The starting design was a 66-residue helical minibinder against an aryl-sulfate sulfotransferase from Hyphomicrobiales, of which the sequence below may be a single domain.

Target sequence: MKTAIIKRSIVLDGHKTSVSLENEFWDGLREIAERNRANVSSLVRQIDHERKAGNLSSAIRVYVFNHFRARNKSEQPAAVEQPVRQPALSA

Starting design: SSEEDLREFRRAVEEYEREPTPELLERASAYADRFIERMQADDIDEELEEAYTELFAAFLRLLRRQ

Backbone model:
């Protein structure tokens, strides 16, 4: 068993739903929720409501993967913080 | 085919792991998109599903480290 799948219960719209994911995906899901100032349950609920087909765990895996792929493209290497403290005035 | 897509996906991820460049990220991501479409359509051979999932997890680990 190279990859352990971890099953957790998530409350969605007042009922429990089982979700099985690898640790990498649980960690990624938690990170996304934190960045969105949300919790994991609300993020999973959103994914479930937007899901077209397939099971919920697969939809979550796709969602998490797409997030981090887009982050790597969007955050581009040169997104250096603006250490220059001058507001845009100094433009 | 699914087997060829998996083989190319694995190769692309391995190349990205050696040299994490934006070009190689795009290439590996394109193969990942094909797998995602099949996963969403519930169109993956059970035998190949485990290999795809392992590869997905490995790729995610690389993405989170970058």
């Amino acid at each position: 068993m190279k990859t352990a799948i971890i099953k957790r219960s998530i409350v969605l719209d007042g009922h429990k739903t089982s979700v099985s994911l690898e640790n990498e995906f649980w960690d990624g899901l938690r990170e996304i929720a934190e960045r969105n100032r949300a919790n994991v349950s609300s993020l999973v609920r959103q994914i479930d409501h937007e899901r077209k087909a397939g099971n919920l765990s697969s939809a979550i895996r796709v969602y998490v993967f797409n997030h981090f792929r887009a982050r790597n493209k969007s955050e581009q290497p040169a997104a250096v913080e603006q250490p220059v403290r001058q507001p845009a005035l100094s433009a | 085919s699914s087997e060829e897509d998996l083989r190319e996906f694995r190769r692309a991820v391995e190349e990205y792991e050696r040299e994490p460049t934006p070009e190689l990220l795009e290439r590996a991501s394109a193969y990942a998109d094909r797998f995602i479409e099949r996963m969403q359509a519930d169109d993956i051979d059970e035998e190949l599903e485990e290999a795809y999932t392992e590869l997905f997890a490995a790729f995610l680990r690389l993405l989170r480290r970058q």

The structures and effects on binding described here are a prediction model's presumably sensible guesses, and none was measured.

The binder met the target with its second and third helices. Its Ala32, Ile36, Phe56, Phe59 and Leu63 gathered around target Phe65, while its Leu60 lay against target Glu24, Phe25, Val64 and Phe68. Salt bridges bordered this largely hydrophobic patch, joining binder Glu26, Asp33, Arg61 and Arg64 to target Lys73, Arg69, Glu24 and Glu31, respectively. Each mutant was compared with the reference, meaning the best design so far.

## Mutant 1

R61F and L63Y, both in helix 3, ranked worse than the start and were dropped. Phe61 still touched target Glu24 but could not form arginine's salt bridge. Tyr63 lost leucine's contact with target Phe68 and its backbone hydrogen bond to target Asn72. Either mutation could have been responsible.

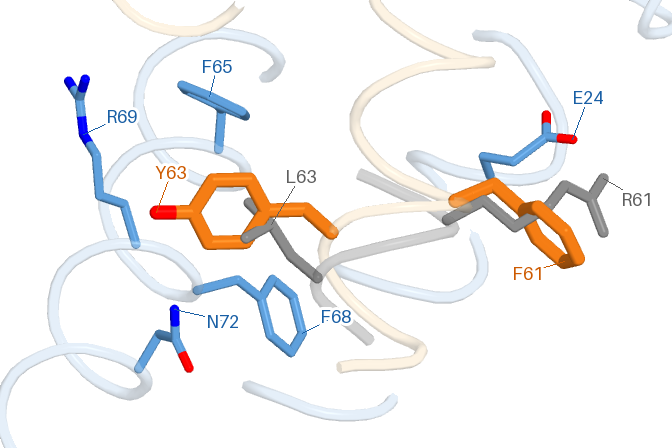
L63Y and R61F near target Glu24, Phe65, Phe68 and Asn72, with old side chains gray, new ones orange and target residues blue. Throughout, dashed lines are the polar contacts of just the one model drawn; only those that persist from model to model count as bonds in the text.

## Mutant 2

L25F with R61K was predicted to strengthen binding and became the reference. In helix 2, Leu25 had only grazed target Asn72 and Lys73, whereas the larger phenylalanine rested against both and against target Arg69. Lys61 touched target Glu24 without a salt bridge, which binder Arg64 now supplied. The ring's added packing is a plausible cause, though it was not tested alone.

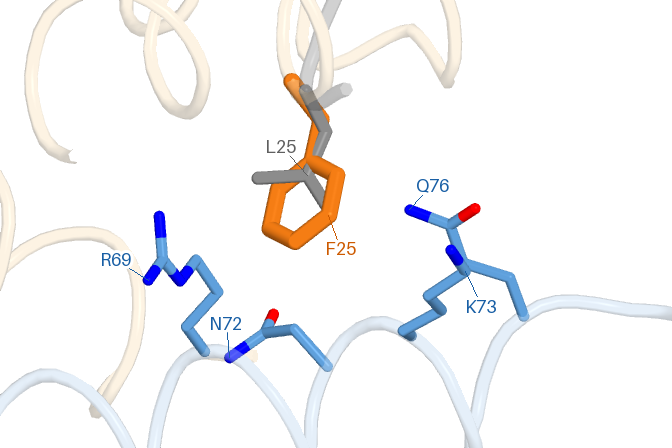
L25F beside target Arg69, Asn72, Lys73 and Gln76.

## Mutant 3

Computed binding went up with E37A, D45T and F56L, and all three were kept. Binder positions 37, in helix 2, and 45, in a loop, had no stable target contact before or after. In helix 3, Leu56 met target Phe25 and Phe65 just as phenylalanine had, so the contacts did not explain the gain.

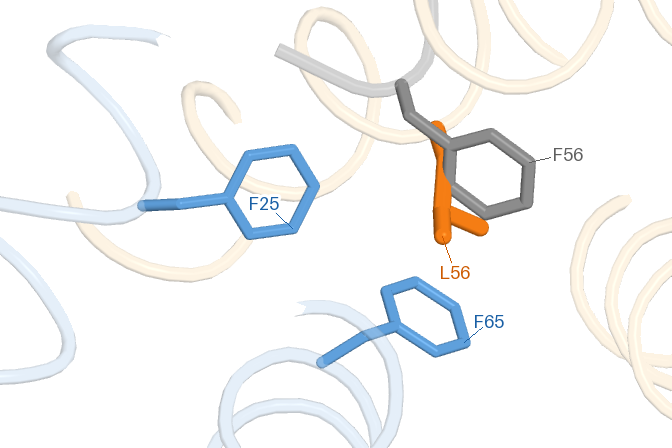
F56L with target Phe25 and Phe65.

## Mutant 4

P22E with L63Y ranked far worse and was discarded. In helix 2, Glu22 gave up proline's contact with target Gln76. Tyr63 formed a hydrogen bond to the backbone of target Phe65 but lost both packing and hydrogen bonding to target Asn72. Tyrosine may fit poorly here, although neither of its appearances isolated it.

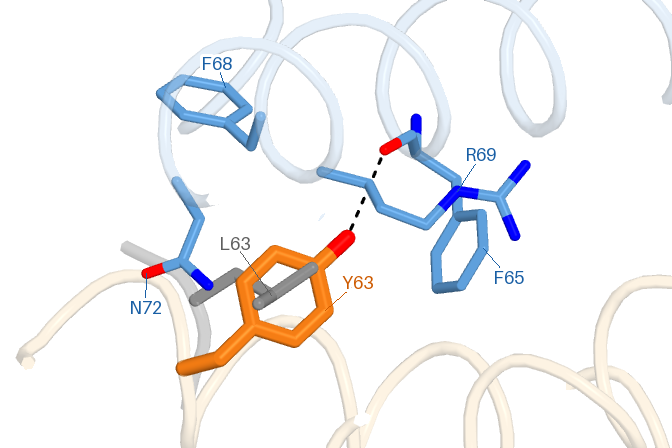
L63Y among target Phe65, Phe68, Arg69 and Asn72.

## Mutant 5

The helix 2 mutations F25D and S29T were predicted to impair binding and were not kept. The short, charged Asp25 lost the ring's contacts with target Arg69, Asn72 and Lys73, which supports a role for that packing. Thr29 touched target Arg69 without serine's backbone hydrogen bond, and binder Leu63 lost contact with target Phe68 and Arg69.

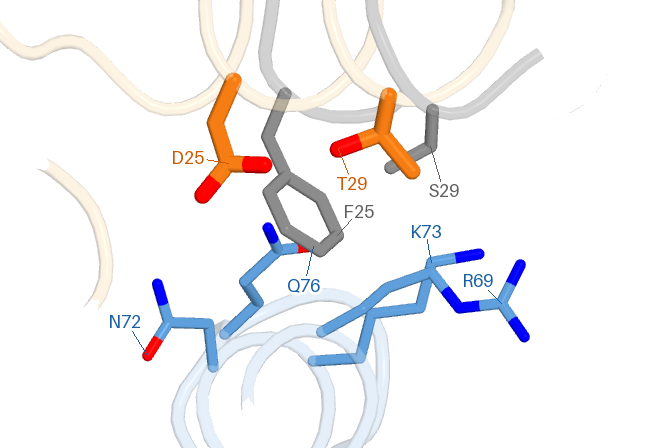
F25D and S29T near target Arg69, Asn72 and Lys73.

## Mutant 6

R38L and L60V were predicted to improve binding, giving a new reference. Position 38, in helix 2, made no lasting target contact with either residue. In helix 3, the smaller Val60 kept target Phe25, left target Glu24, Val64 and Phe68, and picked up target Phe65. Valine may sit more comfortably against those two rings, though R38L could have contributed indirectly.

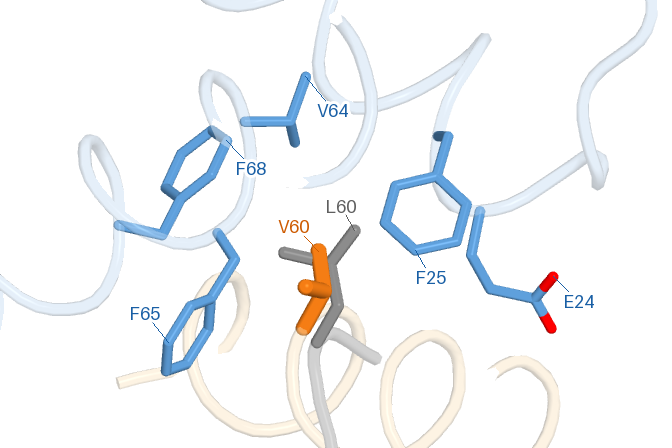
L60V with target Glu24, Phe25, Val64, Phe65 and Phe68.

## Mutant 7

With E23Y, L56F and F59L, computed binding went down and the reference stood. Position 23, in helix 2, stayed off the interface. The restored Phe56 touched target Phe25 but no longer Phe65, while binder Leu59 kept its contact with target Phe65. Poorer packing around that ring is one possible reading.

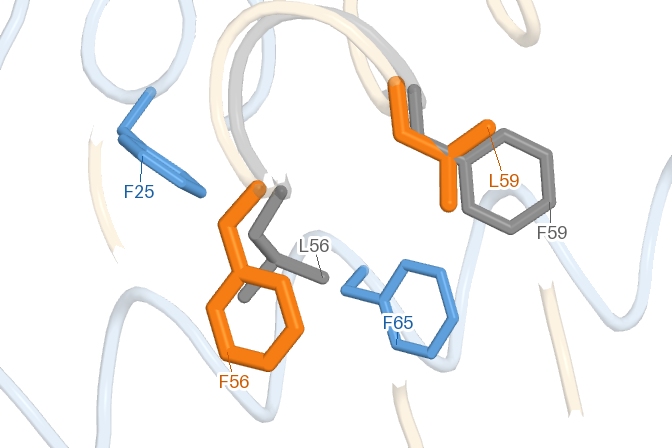
L56F and F59L beside target Phe25 and Phe65.

## Mutant 8

E23R and L55T were predicted to be harmless but brought no gain, so neither was adopted. Neither position, in helices 2 and 3 respectively, engaged the target steadily before or after, which fits the unchanged ranking.

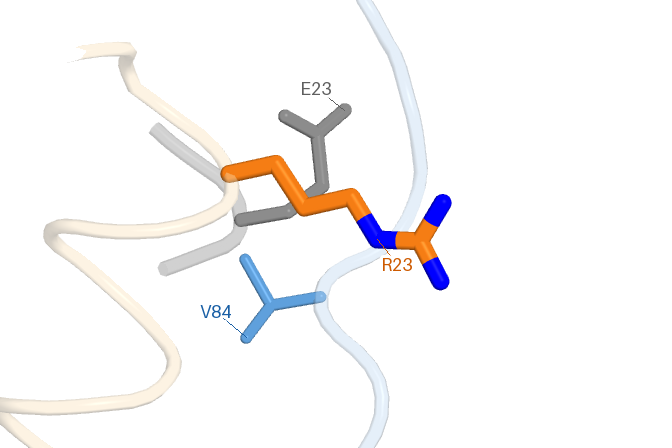
E23R shown with target Val84.

## Mutant 9

S29W with A57N was predicted to weaken binding greatly and was rejected. Trp29 pressed against target Phe65 and Arg69, which serine had only brushed. In helix 3, Asn57 added contacts with target Thr3 and Glu22 and a hydrogen bond to the backbone of target Glu24. Elsewhere, binder Phe25 lost target Lys73 and binder Met39 lost target Ser58, suggesting that the added bulk disturbed how the binder sat.

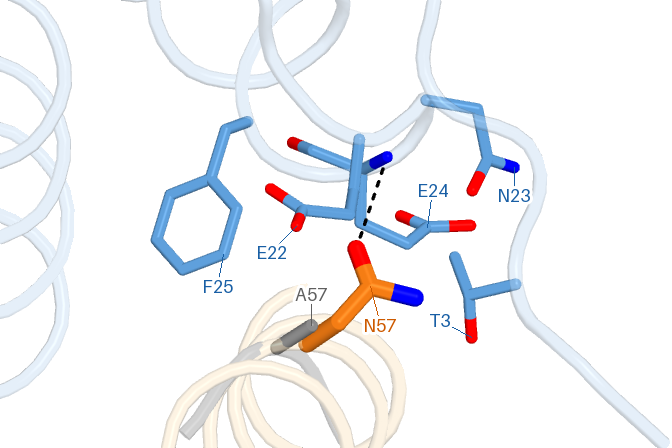
A57N among target Thr3, Glu22, Glu24 and Phe25.

## Mutant 10

T53E and L63I, in helix 3, ranked worse and were left behind. Glu53 gained a salt bridge to target Arg61 but also came close to the like-charged target Glu22, perhaps offsetting the benefit. Ile63, branched nearer the backbone than leucine, lost target Arg69 and the hydrogen bond to target Asn72.

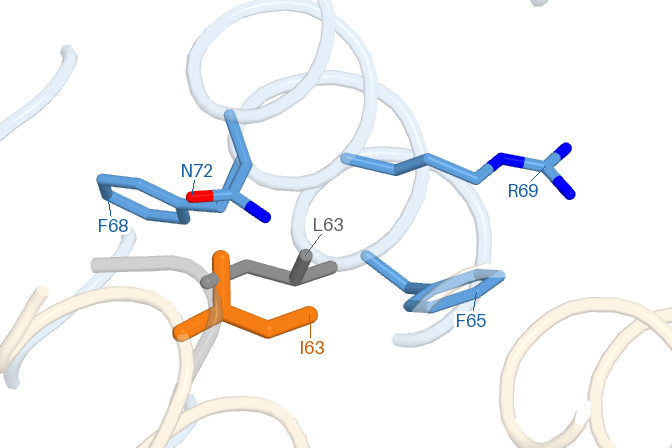
L63I with target Phe65, Phe68, Arg69 and Asn72.

## Mutant 11

Computed binding held about level with Y16F, D33E and L56I, leaving the reference in place. Phe16, in helix 1, lost only a marginal contact with target Asn72. Glu33 preserved the salt bridge to target Arg69, and Ile56 still met target Phe25 and Phe65. These conservative mutations appeared tolerated, even though binder Leu63 slipped off target Phe65.

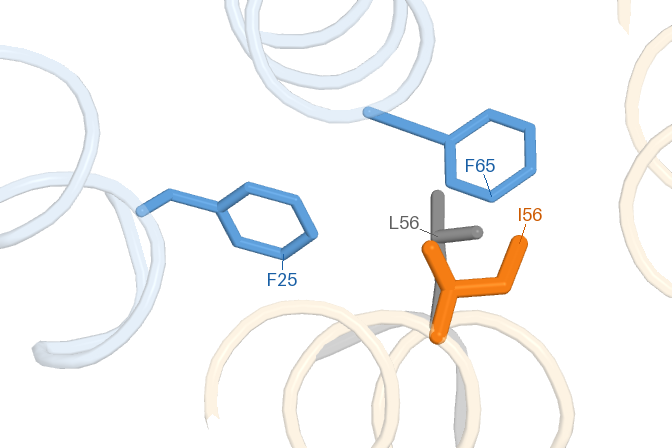
L56I beside target Phe25 and Phe65.

## Mutant 12

Y16L with V60E was predicted to be harmful and was not retained. Leu16 had no stable target contact. Glu60 lay against target Phe25, Val64, Phe65 and Phe68, where a carboxylate would probably pay for losing its surrounding water. The hydrogen bond from binder Leu63 to target Asn72 also disappeared, as did the salt bridge from binder Arg64 to target Glu31.

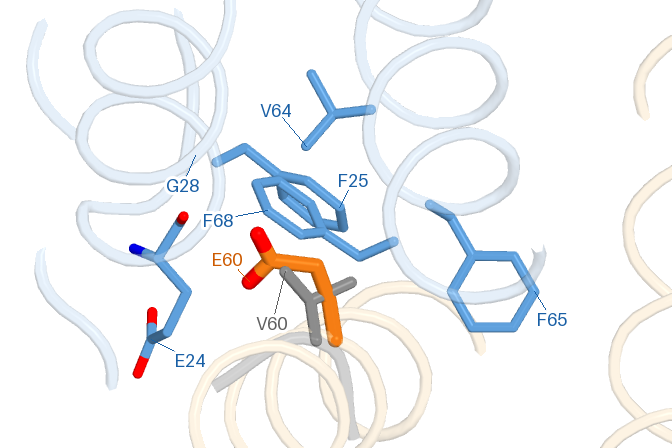
V60E among target Phe25, Val64, Phe65 and Phe68.

## Mutant 13

D33W, E49M and F59R together ranked far worse and were discarded. In the reference, Asp33 had paired with target Arg69, Glu49 had grazed target Ser58, and Phe59 had rested on target Phe65. The mutant could not be placed reliably, so its contacts are unknown. Removing a salt bridge and putting a charge into the hydrophobic patch are both plausible causes.

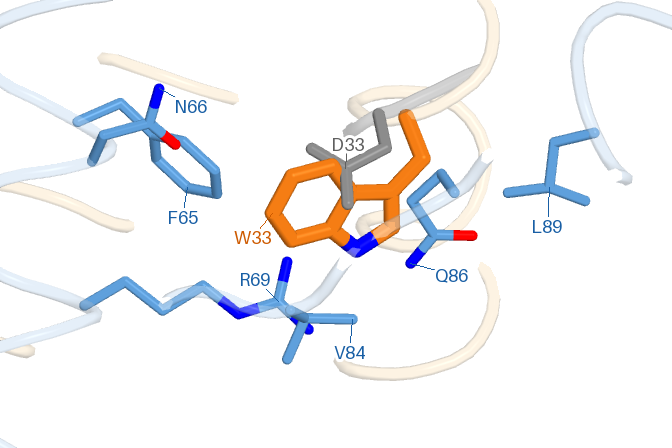
D33W shown with target Phe65, Asn66 and Arg69.

## Mutant 14

E23Q, R64K and Q66L were predicted to weaken binding, and none was kept. Gln23 remained off the interface, and the binder's terminal residue 66 only skimmed the target in either form. Lys64 retained the salt bridge to target Glu31 but lost target Asp27 and Gly28 and the backbone hydrogen bond to target Arg71. Positive charge alone may therefore not replace arginine.

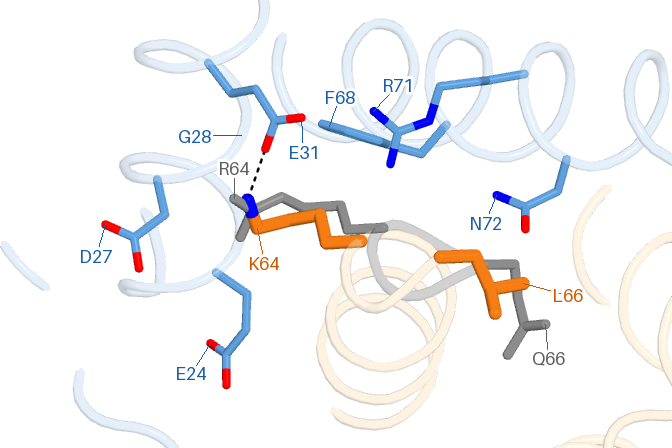
R64K and Q66L near target Asp27, Gly28, Glu31, Phe68 and Arg71.

## Mutant 15

F25Y and F59Y ranked about the same as the reference, which stayed. Tyr25 kept the packing against target Arg69, Asn72 and Lys73 and added a hydrogen bond to that arginine's backbone. Tyr59 still met target Phe65. The rings seemed to do the work, with no evident net gain from the hydroxyls.

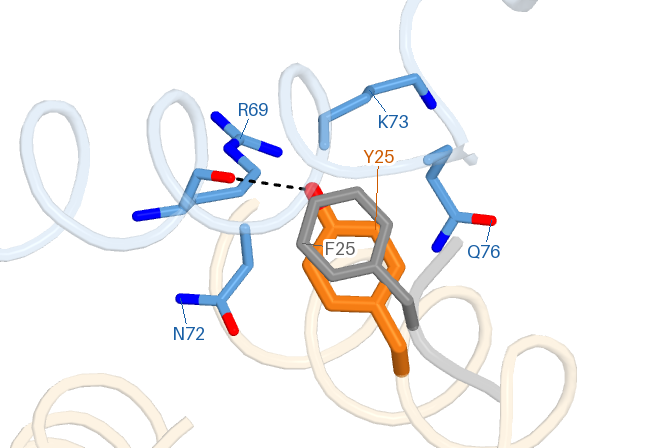
F25Y beside target Arg69, Asn72, Lys73 and Gln76.

## Mutant 16

Computed binding fell with V60L and R64N, so both were dropped. Leu60 resumed its original contacts at the expense of target Phe65. The shorter, neutral Asn64 touched target Phe68 and hydrogen-bonded to target Arg71, but lost target Asp27, Gly28 and the Glu31 salt bridge. Both mutations may have contributed.

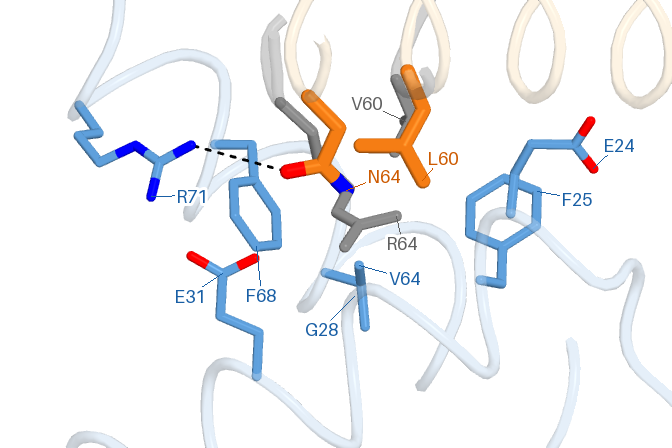
V60L and R64N with target Phe25, Glu31, Phe68 and Arg71.

## Mutant 17

P22L, E23L and R64T were predicted to impair binding and were not adopted. Leu22 made only slight contact with target Gln76, where proline had packed, and Leu23 stayed clear of the target. Of arginine's partners, Thr64 kept just target Phe68, again suggesting that this position benefits from a long, charged side chain.

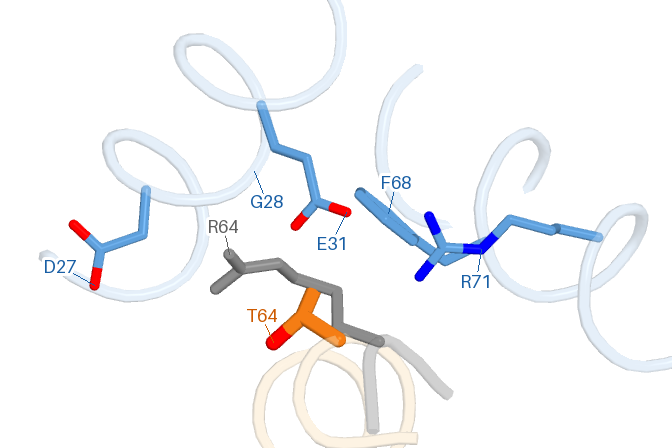
R64T near target Asp27, Gly28, Glu31, Phe68 and Arg71.

## The best design

Mutant 6 was the best overall, carrying L25F, E37A, R38L, D45T, F56L, L60V and R61K. It ranked far better than the start, and its interface was predicted with confidence.

Final design: SSEEDLREFRRAVEEYEREPTPELFERASAYADRFIALMQADDITEELEEAYTELLAAFVKLLRRQ

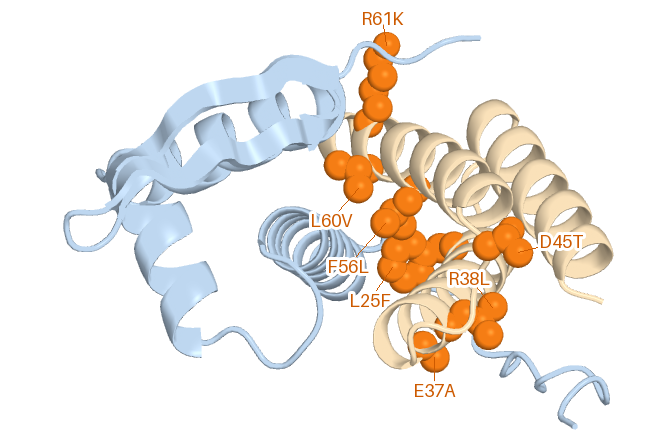
The final complex, with the target pale blue, the binder pale orange and side chains that differ from the start as orange spheres.

## What the predictions favored

Mutations always came in groups, so preferences at single positions are inferences. The predictions favored a hydrophobic face over target Phe25 and Phe65, built from binder Ala32 and Ile36, leucine or isoleucine at 56, phenylalanine or tyrosine at 59, and valine at 60. Beside it, they favored an aromatic ring at binder position 25, leucine at 63 with its backbone hydrogen bond to target Asn72, and arginine at 64 reaching target Asp27, Gly28 and Glu31. Acidic residues at binder positions 26 and 33 paired with target Lys73 and Arg69.

The binder changes to avoid, on this evidence, were charge at 25, 59 or 60, added bulk at 29 and 57, and replacement of Pro22, Leu63 or Arg64. Extra contacts did not reliably raise computed binding, particularly when established ones were lost along the way.